Scientist: This site mixes greasy side chains with charged ones, so a helical minibinder has to cover the first kind without stranding the second. The target is a low molecular weight protein tyrosine phosphatase from Paenibacillus.

Target sequence: MKHILFVCTGNTCRSPMAEALLRKLATERGISLEVRSAGVAAMEGTSISHHAEAVLRDHEIYDSLTSSSLRSETVEWSDLILTLTGSHKQHVIHNFPHAADKTFTLKEFTEDDERYLRICRN

Starting binder: DEEEEEELEEFLEEIVDKVDEAAEEFNPKLSPKFRKKRERIVRRVRKEKGLSDSEKLRLIAKRVQLVAVIYQAAVIMDEFEEALDEEDEDQ

Structure prediction before any mutation:
């Protein structure tokens, strides 16, 4: 159980930052996770924004990241989908209804949503 | 089995202490929310039928560690979003 997908609009800022950050934190704690990110309106292969790179660098994250579109393959790969906004969540559920049970906003996931307990069963 | 349950409680307490220390180091104002979430995880897994005490402990540890690392990421992302406000198309 270890496949996490972050989703935002262009996959040039918030979702790649969340991806790189979670990967770093999981490695530091010895937690086995696979993390990716994607955008609902991404241009494939675009570098993340310079501002996002600078913020990541301030946290000693030097990964070279490029944008990916939100694709059914990546949705199916994921065990948990974390979106940066409610609008992103609705987009994922609208286009991939079968993923509804594993899709949460990041804020929703961290406050009070027990559906994530099913994802961690194994 | 009382000895296995006692070992389970000691192991869980140790994990909880390490995770709580990390959460407080990163953002002490948000650690109460994480502690509440952690308690809910423990309560839910203890109610699971068909799992041994050992299986319950391992499930609790996995879920608490996963939630803790995602929570830590979410807290840091709030700081990132403040830094990104004017230039992020995702905003």
């Amino acid at each position: 159980m270890k496949h996490i997908l972050f989703v935002c609009t262009g996959n040039t800022c918030r979702s790649p930052m969340a991806e790189a950050l979670l990967r770093k934190l999981a490695t530091e704690r010895g937690i086995s996770l696979e993390v990716r990110s994607a955008g609902v309106a991404a241009m494939e292969g675009t570098s993340i924004s310079h501002h996002a790179e600078a913020v990541l660098r301030d946290h000693e994250i030097y990964d070279s990241l490029t944008s990916s579109s939100l694709r059914s393959e990546t949705v199916e790969w994921s065990d948990l989908i974390l979106t940066l906004t409610g609008s992103h969540k609705q987009h994922v559920i609208h286009n991939f209804p079968h993923a509804a049970d594993k899709t949460f906003t990041l804020k929703e996931f961290t406050e009070d949503d027990e559906r994530y307990l099913r994802i961690c069963r194994n | 089995d009382e000895e296995e349950e006692e070992e389970l409680e000691e192991f869980l307490e140790e994990i909880v202490d390490k995770v709580d220390e990390a959460a407080e180091e990163f953002n002490p104002k948000l650690s109460p929310k994480f502690r509440k979430k952690r308690e809910r995880i423990v309560r839910r897994v203890r109610k699971e039928k068909g799992l041994s005490d050992s299986e319950k402990l391992r499930l609790i540890a996995k879920r608490v560690q996963l939630v803790a690392v995602i929570y830590q990421a979410a807290v840091i992302m709030d700081e990132f979003e403040e830094a990104l406000d004017e230039e992020d198309e995702d905003q």

Colleague: The binder's third helix lies along target L21, L22, L106 and F109, while its second helix meets the acidic D112 and E114. Every structure and effect on binding here is a computational judgment of a modelled interface, not a measurement.

Scientist: What does A74V do to the binder?

Colleague: It is predicted to be deleterious. A74 rests against target L106, and with valine the complex cannot be modelled reliably. The space probably has no room for a branched side chain.

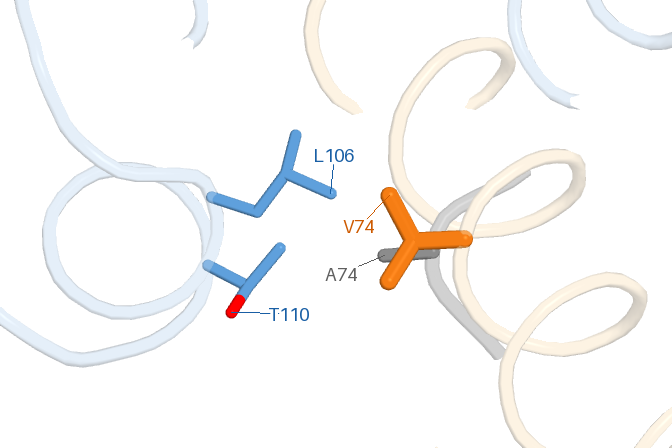
A74V near target L106 and T110, with the old side chain gray, the new one orange and target residues blue, as in all close-ups. Here and below, any dashes link polar atoms that lie close in one sampled model; the text counts only contacts that most of the models share.

Scientist: And K62W/M77Q/D88Q?

Colleague: Affinity is expected to fall sharply, and no dependable binding mode emerges. M77 normally nestles among target R14, M17, A18, L21 and L106, whereas K62 and D88 make little or no contact. A polar amide in that mostly greasy hollow is the likeliest cause, though it isn't isolated.

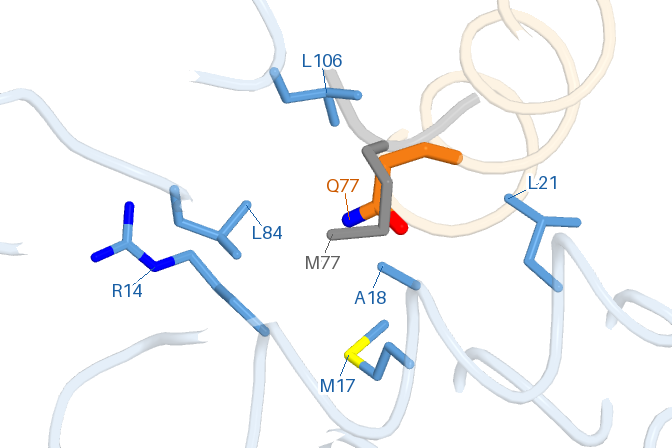
M77Q, laid onto the earlier design's pose, near target R14, M17, A18, L21 and L106.

Scientist: What about K62E/A73L/E87D?

Colleague: That is predicted to be beneficial and becomes the best design so far. Binder A73 touches target L21 and L22, and leucine also reaches F6 and A18. Neither new acid holds a contact, so better hydrophobic filling plausibly explains the gain, even as binder I76 and L84 lose some contacts.

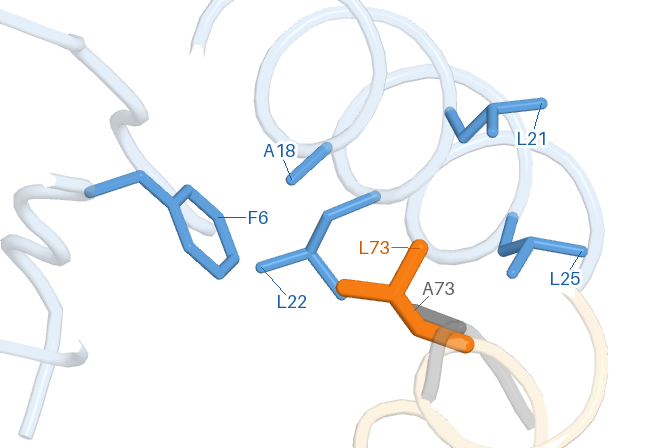
A73L among target F6, A18, L21, L22 and L25.

Scientist: Building on that, V67W/V69I/D85L?

Colleague: The prediction is neutral. Unlike the valine, W67 lies against target F109 and T110 and hydrogen-bonds to the F109 backbone. I69 adds target A26, and position 85 stays unengaged. The extra contacts bring no evident benefit, so the substitutions aren't kept.

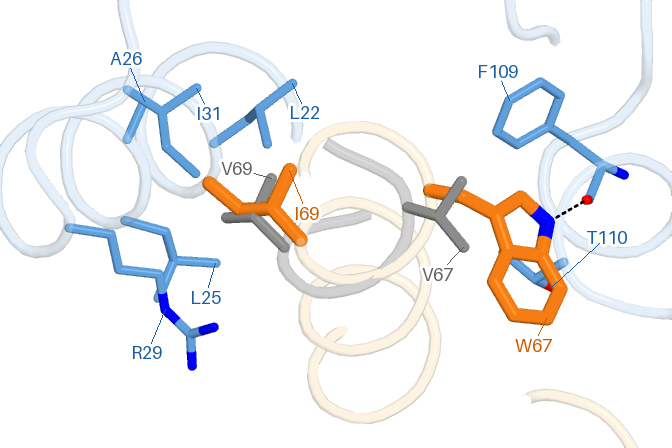
V69I and V67W with target L22, L25, A26, R29, I31, F109 and T110.

Scientist: How does Q65T/V69T/D88G fare?

Colleague: Expected affinity hardly moves, so it is set aside. T65 still touches target I31, while T69 gives up I31 and hydrogen-bonds to R29, perhaps an even trade. G88, like the aspartate, holds no contact.

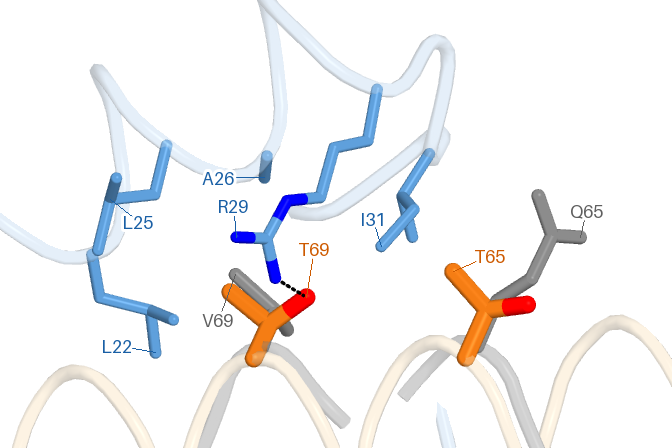
V69T and Q65T beside target L22, L25, R29 and I31.

Scientist: K36R/L66I/L73F?

Colleague: This variant is expected to reduce affinity. R36 leans more on target D112, and I66 keeps the leucine's partners. F73 adds target L106, but the binder repositions and its M77 loses target R14. The ring may be too bulky.

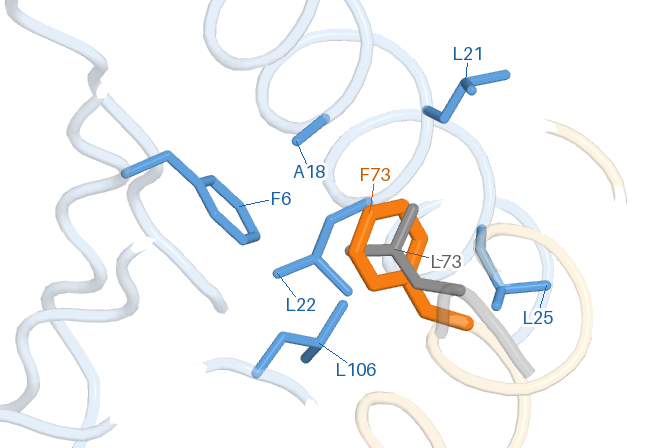
L73F among target F6, A18, L21, L22 and L106.

Scientist: What happens with M77R alone?

Colleague: It is predicted to be strongly deleterious, leaving no trustworthy placement of the binder. Arginine would put a charge where methionine meets target M17, A18 and L106, and next to the like charge of R14. As with glutamine, the inference is that this spot needs a nonpolar side chain.

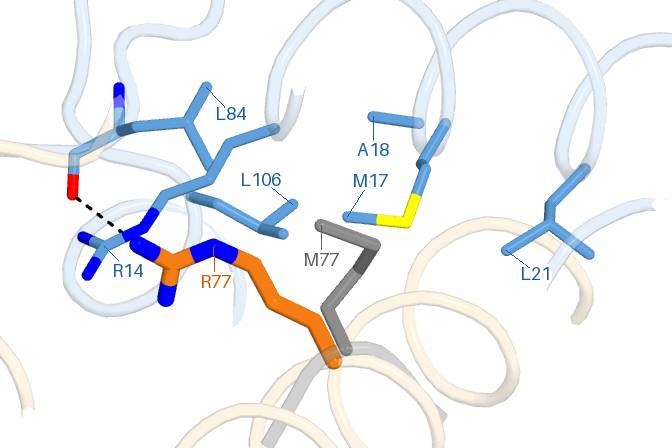
M77R near target R14, M17, A18 and L106.

Scientist: And K37M/R44D/D87M?

Colleague: No real change in affinity is predicted. M37 settles against target Y116 and M87 against H51, where their predecessors held little or nothing, and D44 only grazes L117 and R121. Binder I70 loses target L82, which may offset the gains. The best design so far stands.

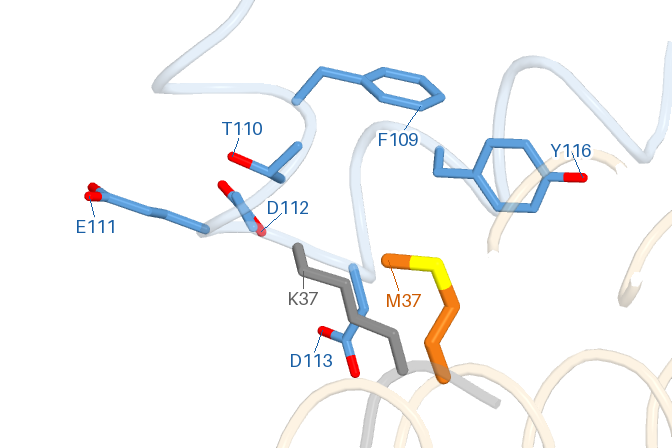
K37M near target F109, D113 and Y116.

Scientist: What of A68Y/L73F/D85N?

Colleague: The set is predicted to be deleterious. Y68 brushes target R29 just as alanine does, and N85 has no partner. Again F73 reaches target L106 while binder M77 loses target R14. That repetition supports crowding by the ring, although phenylalanine never appears alone.

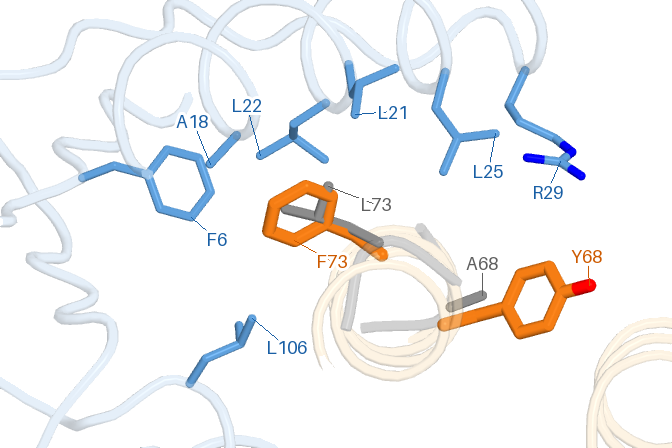
L73F and A68Y with target F6, L21, L22, R29 and L106.

Scientist: R40M/I41L/L73E?

Colleague: A large loss of affinity is expected, and the binder's placement becomes uncertain. R40 can no longer form its salt bridge to target D112, and glutamate replaces the leucine among target F6, A18, L21 and L22. I41 has no firm contact to lose. Burying a charge is probably costly, but the lost bridge could contribute.

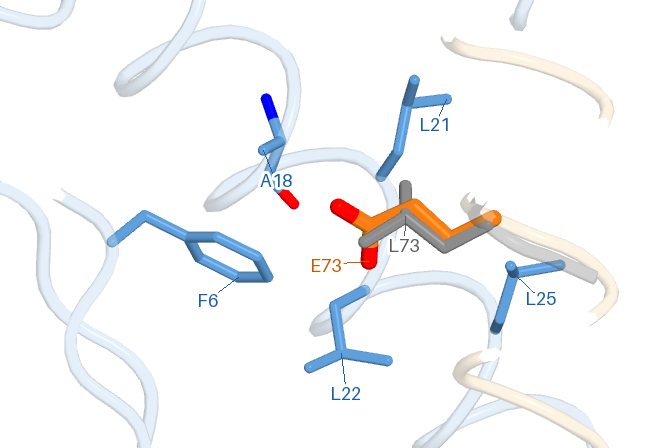
L73E among target F6, A18, L21 and L22.

Scientist: Does D85P change anything?

Colleague: It is predicted to be neutral and isn't retained. Neither residue engages the target. Proline usually disrupts helices, but near the end of the binder's third helix there may be little to disturb.

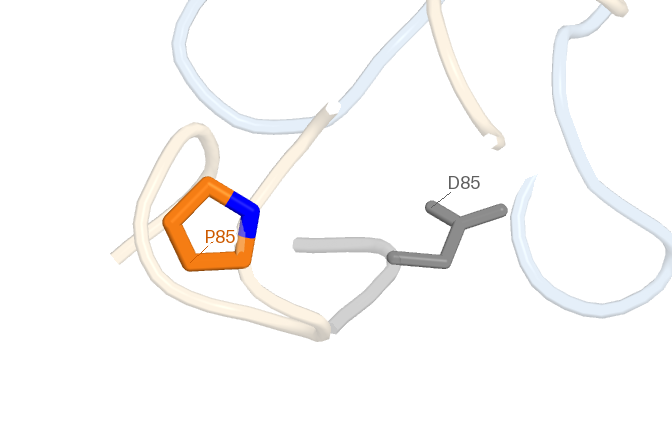
D85P, with the old binder laid onto the new pose and no target residue close enough to draw.

Scientist: How about K33N/K37M/Q72L?

Colleague: This is expected to enhance affinity, and all three carry forward. N33 hydrogen-bonds to the backbone of target T110, where lysine had no stable partner, and M37 lies against target D113 and Y116. L72 surrenders glutamine's hydrogen bond to target R29. K37M also appeared in a neutral variant, so the new backbone bond is an attractive but unproven explanation.

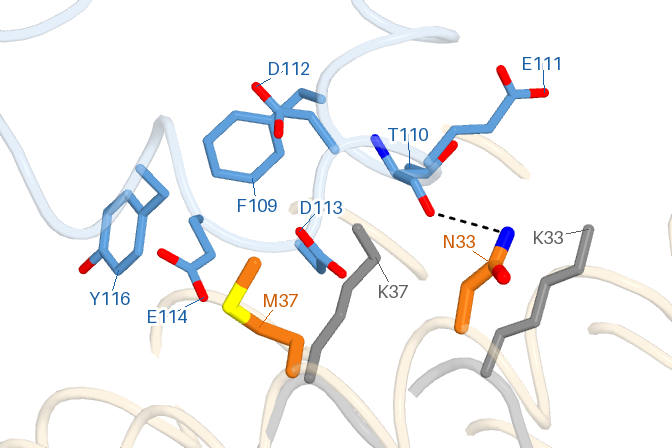
K37M and K33N near target T110, D113 and Y116.

Scientist: From there, R44D/Q65G/E89V?

Colleague: Another predicted benefit, giving a new best design so far. D44 and G65 loosen contacts with target L117 and I31 respectively, and position 89 stays unengaged. Elsewhere, binder F11 gains target I31, I41 gains Y116 and V69 regains L25, while other contacts lapse. The substituted residues' own contacts don't explain the result.

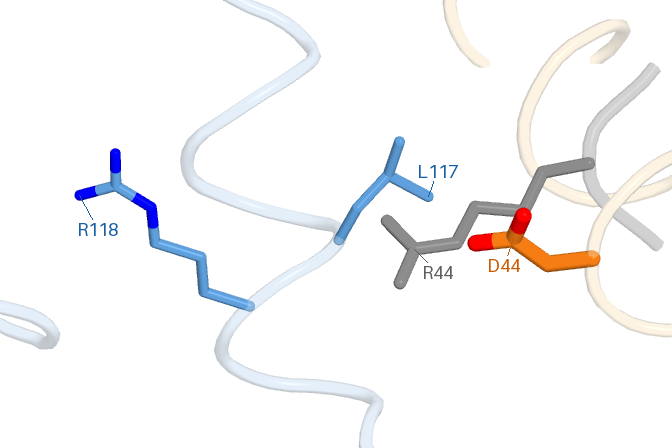
R44D beside target L117 and R118.

Scientist: And F80I by itself?

Colleague: It is predicted to be beneficial, so it is kept. Isoleucine touches target M17 and V55 just as phenylalanine does, and binder I76 now meets target L25. The smaller side chain may let the helix seat more closely.

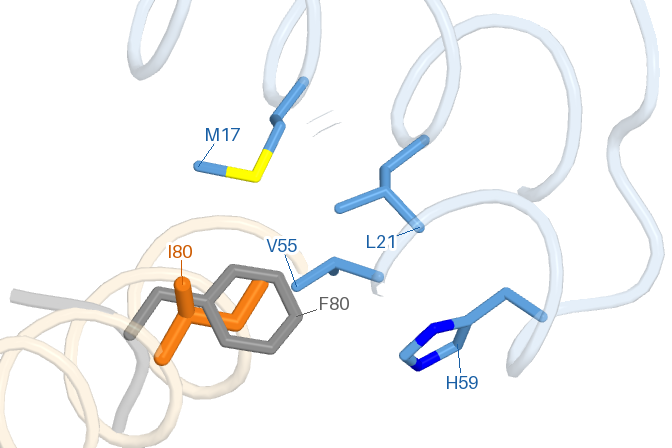
F80I near target M17, L21, V55 and H59.

Scientist: What does K18E/F26M/L66I do?

Colleague: It comes out neutral in the predictions and is dropped. E18 turns a simple contact with target R29 into a salt bridge, I66 exchanges target K2 for M1 and L33, and position 26 holds no contact. Binder R63 loses its hydrogen bond to the target C120 backbone, possibly cancelling any gain.

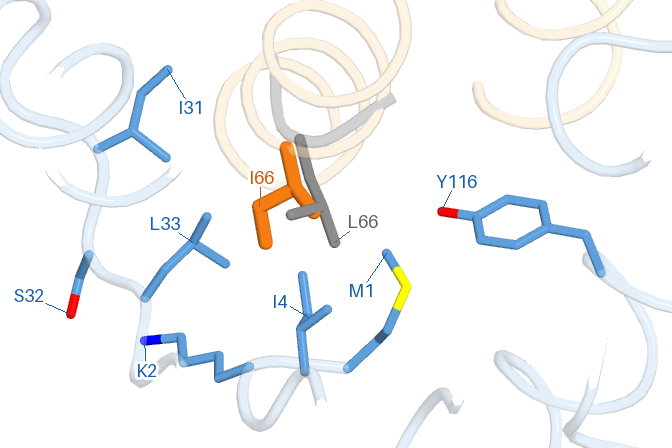
L66I near target M1, K2 and L33.

Scientist: N33S/D44A/L73R?

Colleague: That is expected to reduce affinity greatly, with no credible complex. It replaces the asparagine bonded to target T110, removes a salt bridge that D44 makes to target R121 in the best design so far, and puts a charge in the leucine's pocket. The charge is my main suspect, given the glutamate variant, but all three could matter.

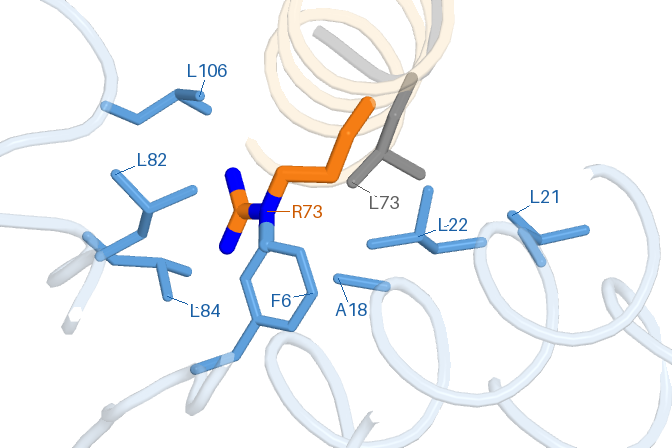
L73R among target F6, A18, L21, L22 and L106.

Scientist: And I41F/R63Y/V69L?

Colleague: The predicted effect is strongly deleterious. Y63 swaps arginine's backbone bond with target C120 for contact with M1, L69 spreads onto target A26 and R29, and F41 finds no partner. The binder sits differently, and its F11, I15 and N33 lose their hold on target I31, R29 and T110. Added bulk may displace it, though no single substitution can be blamed.

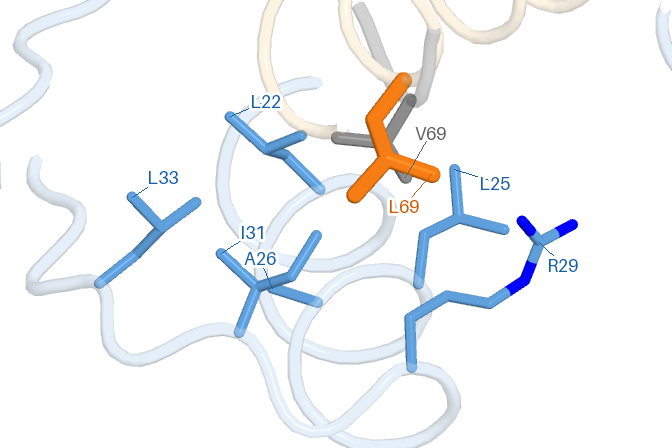
V69L among target L22, L25, A26, R29 and I31.

Scientist: What about E81K/L84G/D90S?

Colleague: Affinity is expected to stay about level, and the variant isn't adopted. Binder E81 loses its salt bridge to target R14, binder L84 loses target H51, and S90 only skims the loop around target C13, much like the aspartate. These contacts seem dispensable.

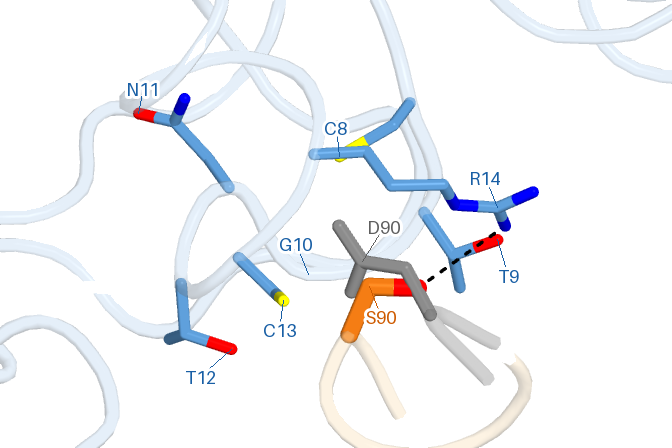
D90S near target G10, T12, C13 and R14.

Scientist: And R63E?

Colleague: It is predicted to be neutral, so arginine stays. Glutamate still touches target C120 but trades the backbone hydrogen bond for a salt bridge with R121, while binder R40 loses its bridge to target E114. The exchanges may balance.

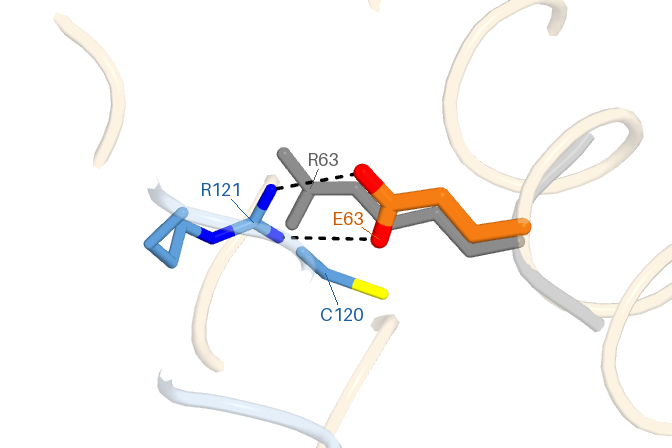
R63E beside target C120 and R121.

Scientist: Which design comes out best overall?

Colleague: The one combining K33N/K37M/R44D/K62E/Q65G/Q72L/A73L/F80I/E87D/E89V. It is predicted to bind far better than the starting design, with a confidently modelled interface.

Final binder: DEEEEEELEEFLEEIVDKVDEAAEEFNPKLSPNFRKMRERIVRDVRKEKGLSDSEKLRLIAERVGLVAVIYLLAVIMDEIEEALDEDDVDQ

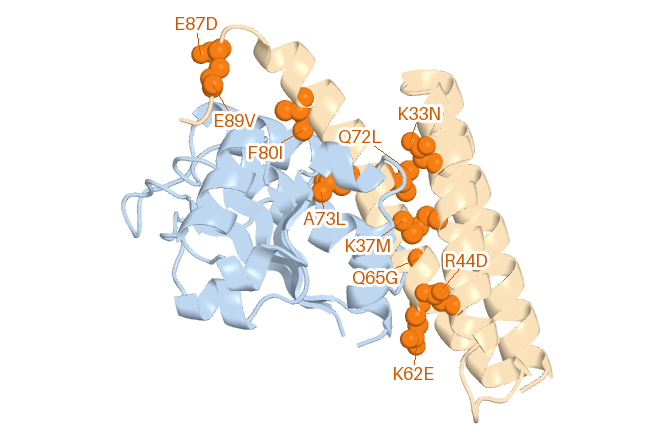
The final complex, with the target pale blue, the binder pale orange and side chains that differ from the start as orange spheres.

Scientist: So what does this target want from a binder?

Colleague: The predictions favor a closely fitted nonpolar face on the third helix. That means leucine at binder position 73 against target F6, A18, L21 and L22, alanine at 74 against L106, methionine at 77 between A18 and L106, and isoleucine at 80 against M17 and V55. Binder V69, I70 and Y71 extend that face across target L22, I31 and F109.

Around it, the favored design bonds binder N33 to the target T110 backbone and pairs binder R40 and D44 with target E114 and R121, though none of these is isolated. Position 63 accepts either charge, and the binder's tail from 81 onward looks tolerant. The predictions argue against branching at 74, a charge or ring at 73, and polar side chains at 77, and they don't reward extra contacts for their own sake.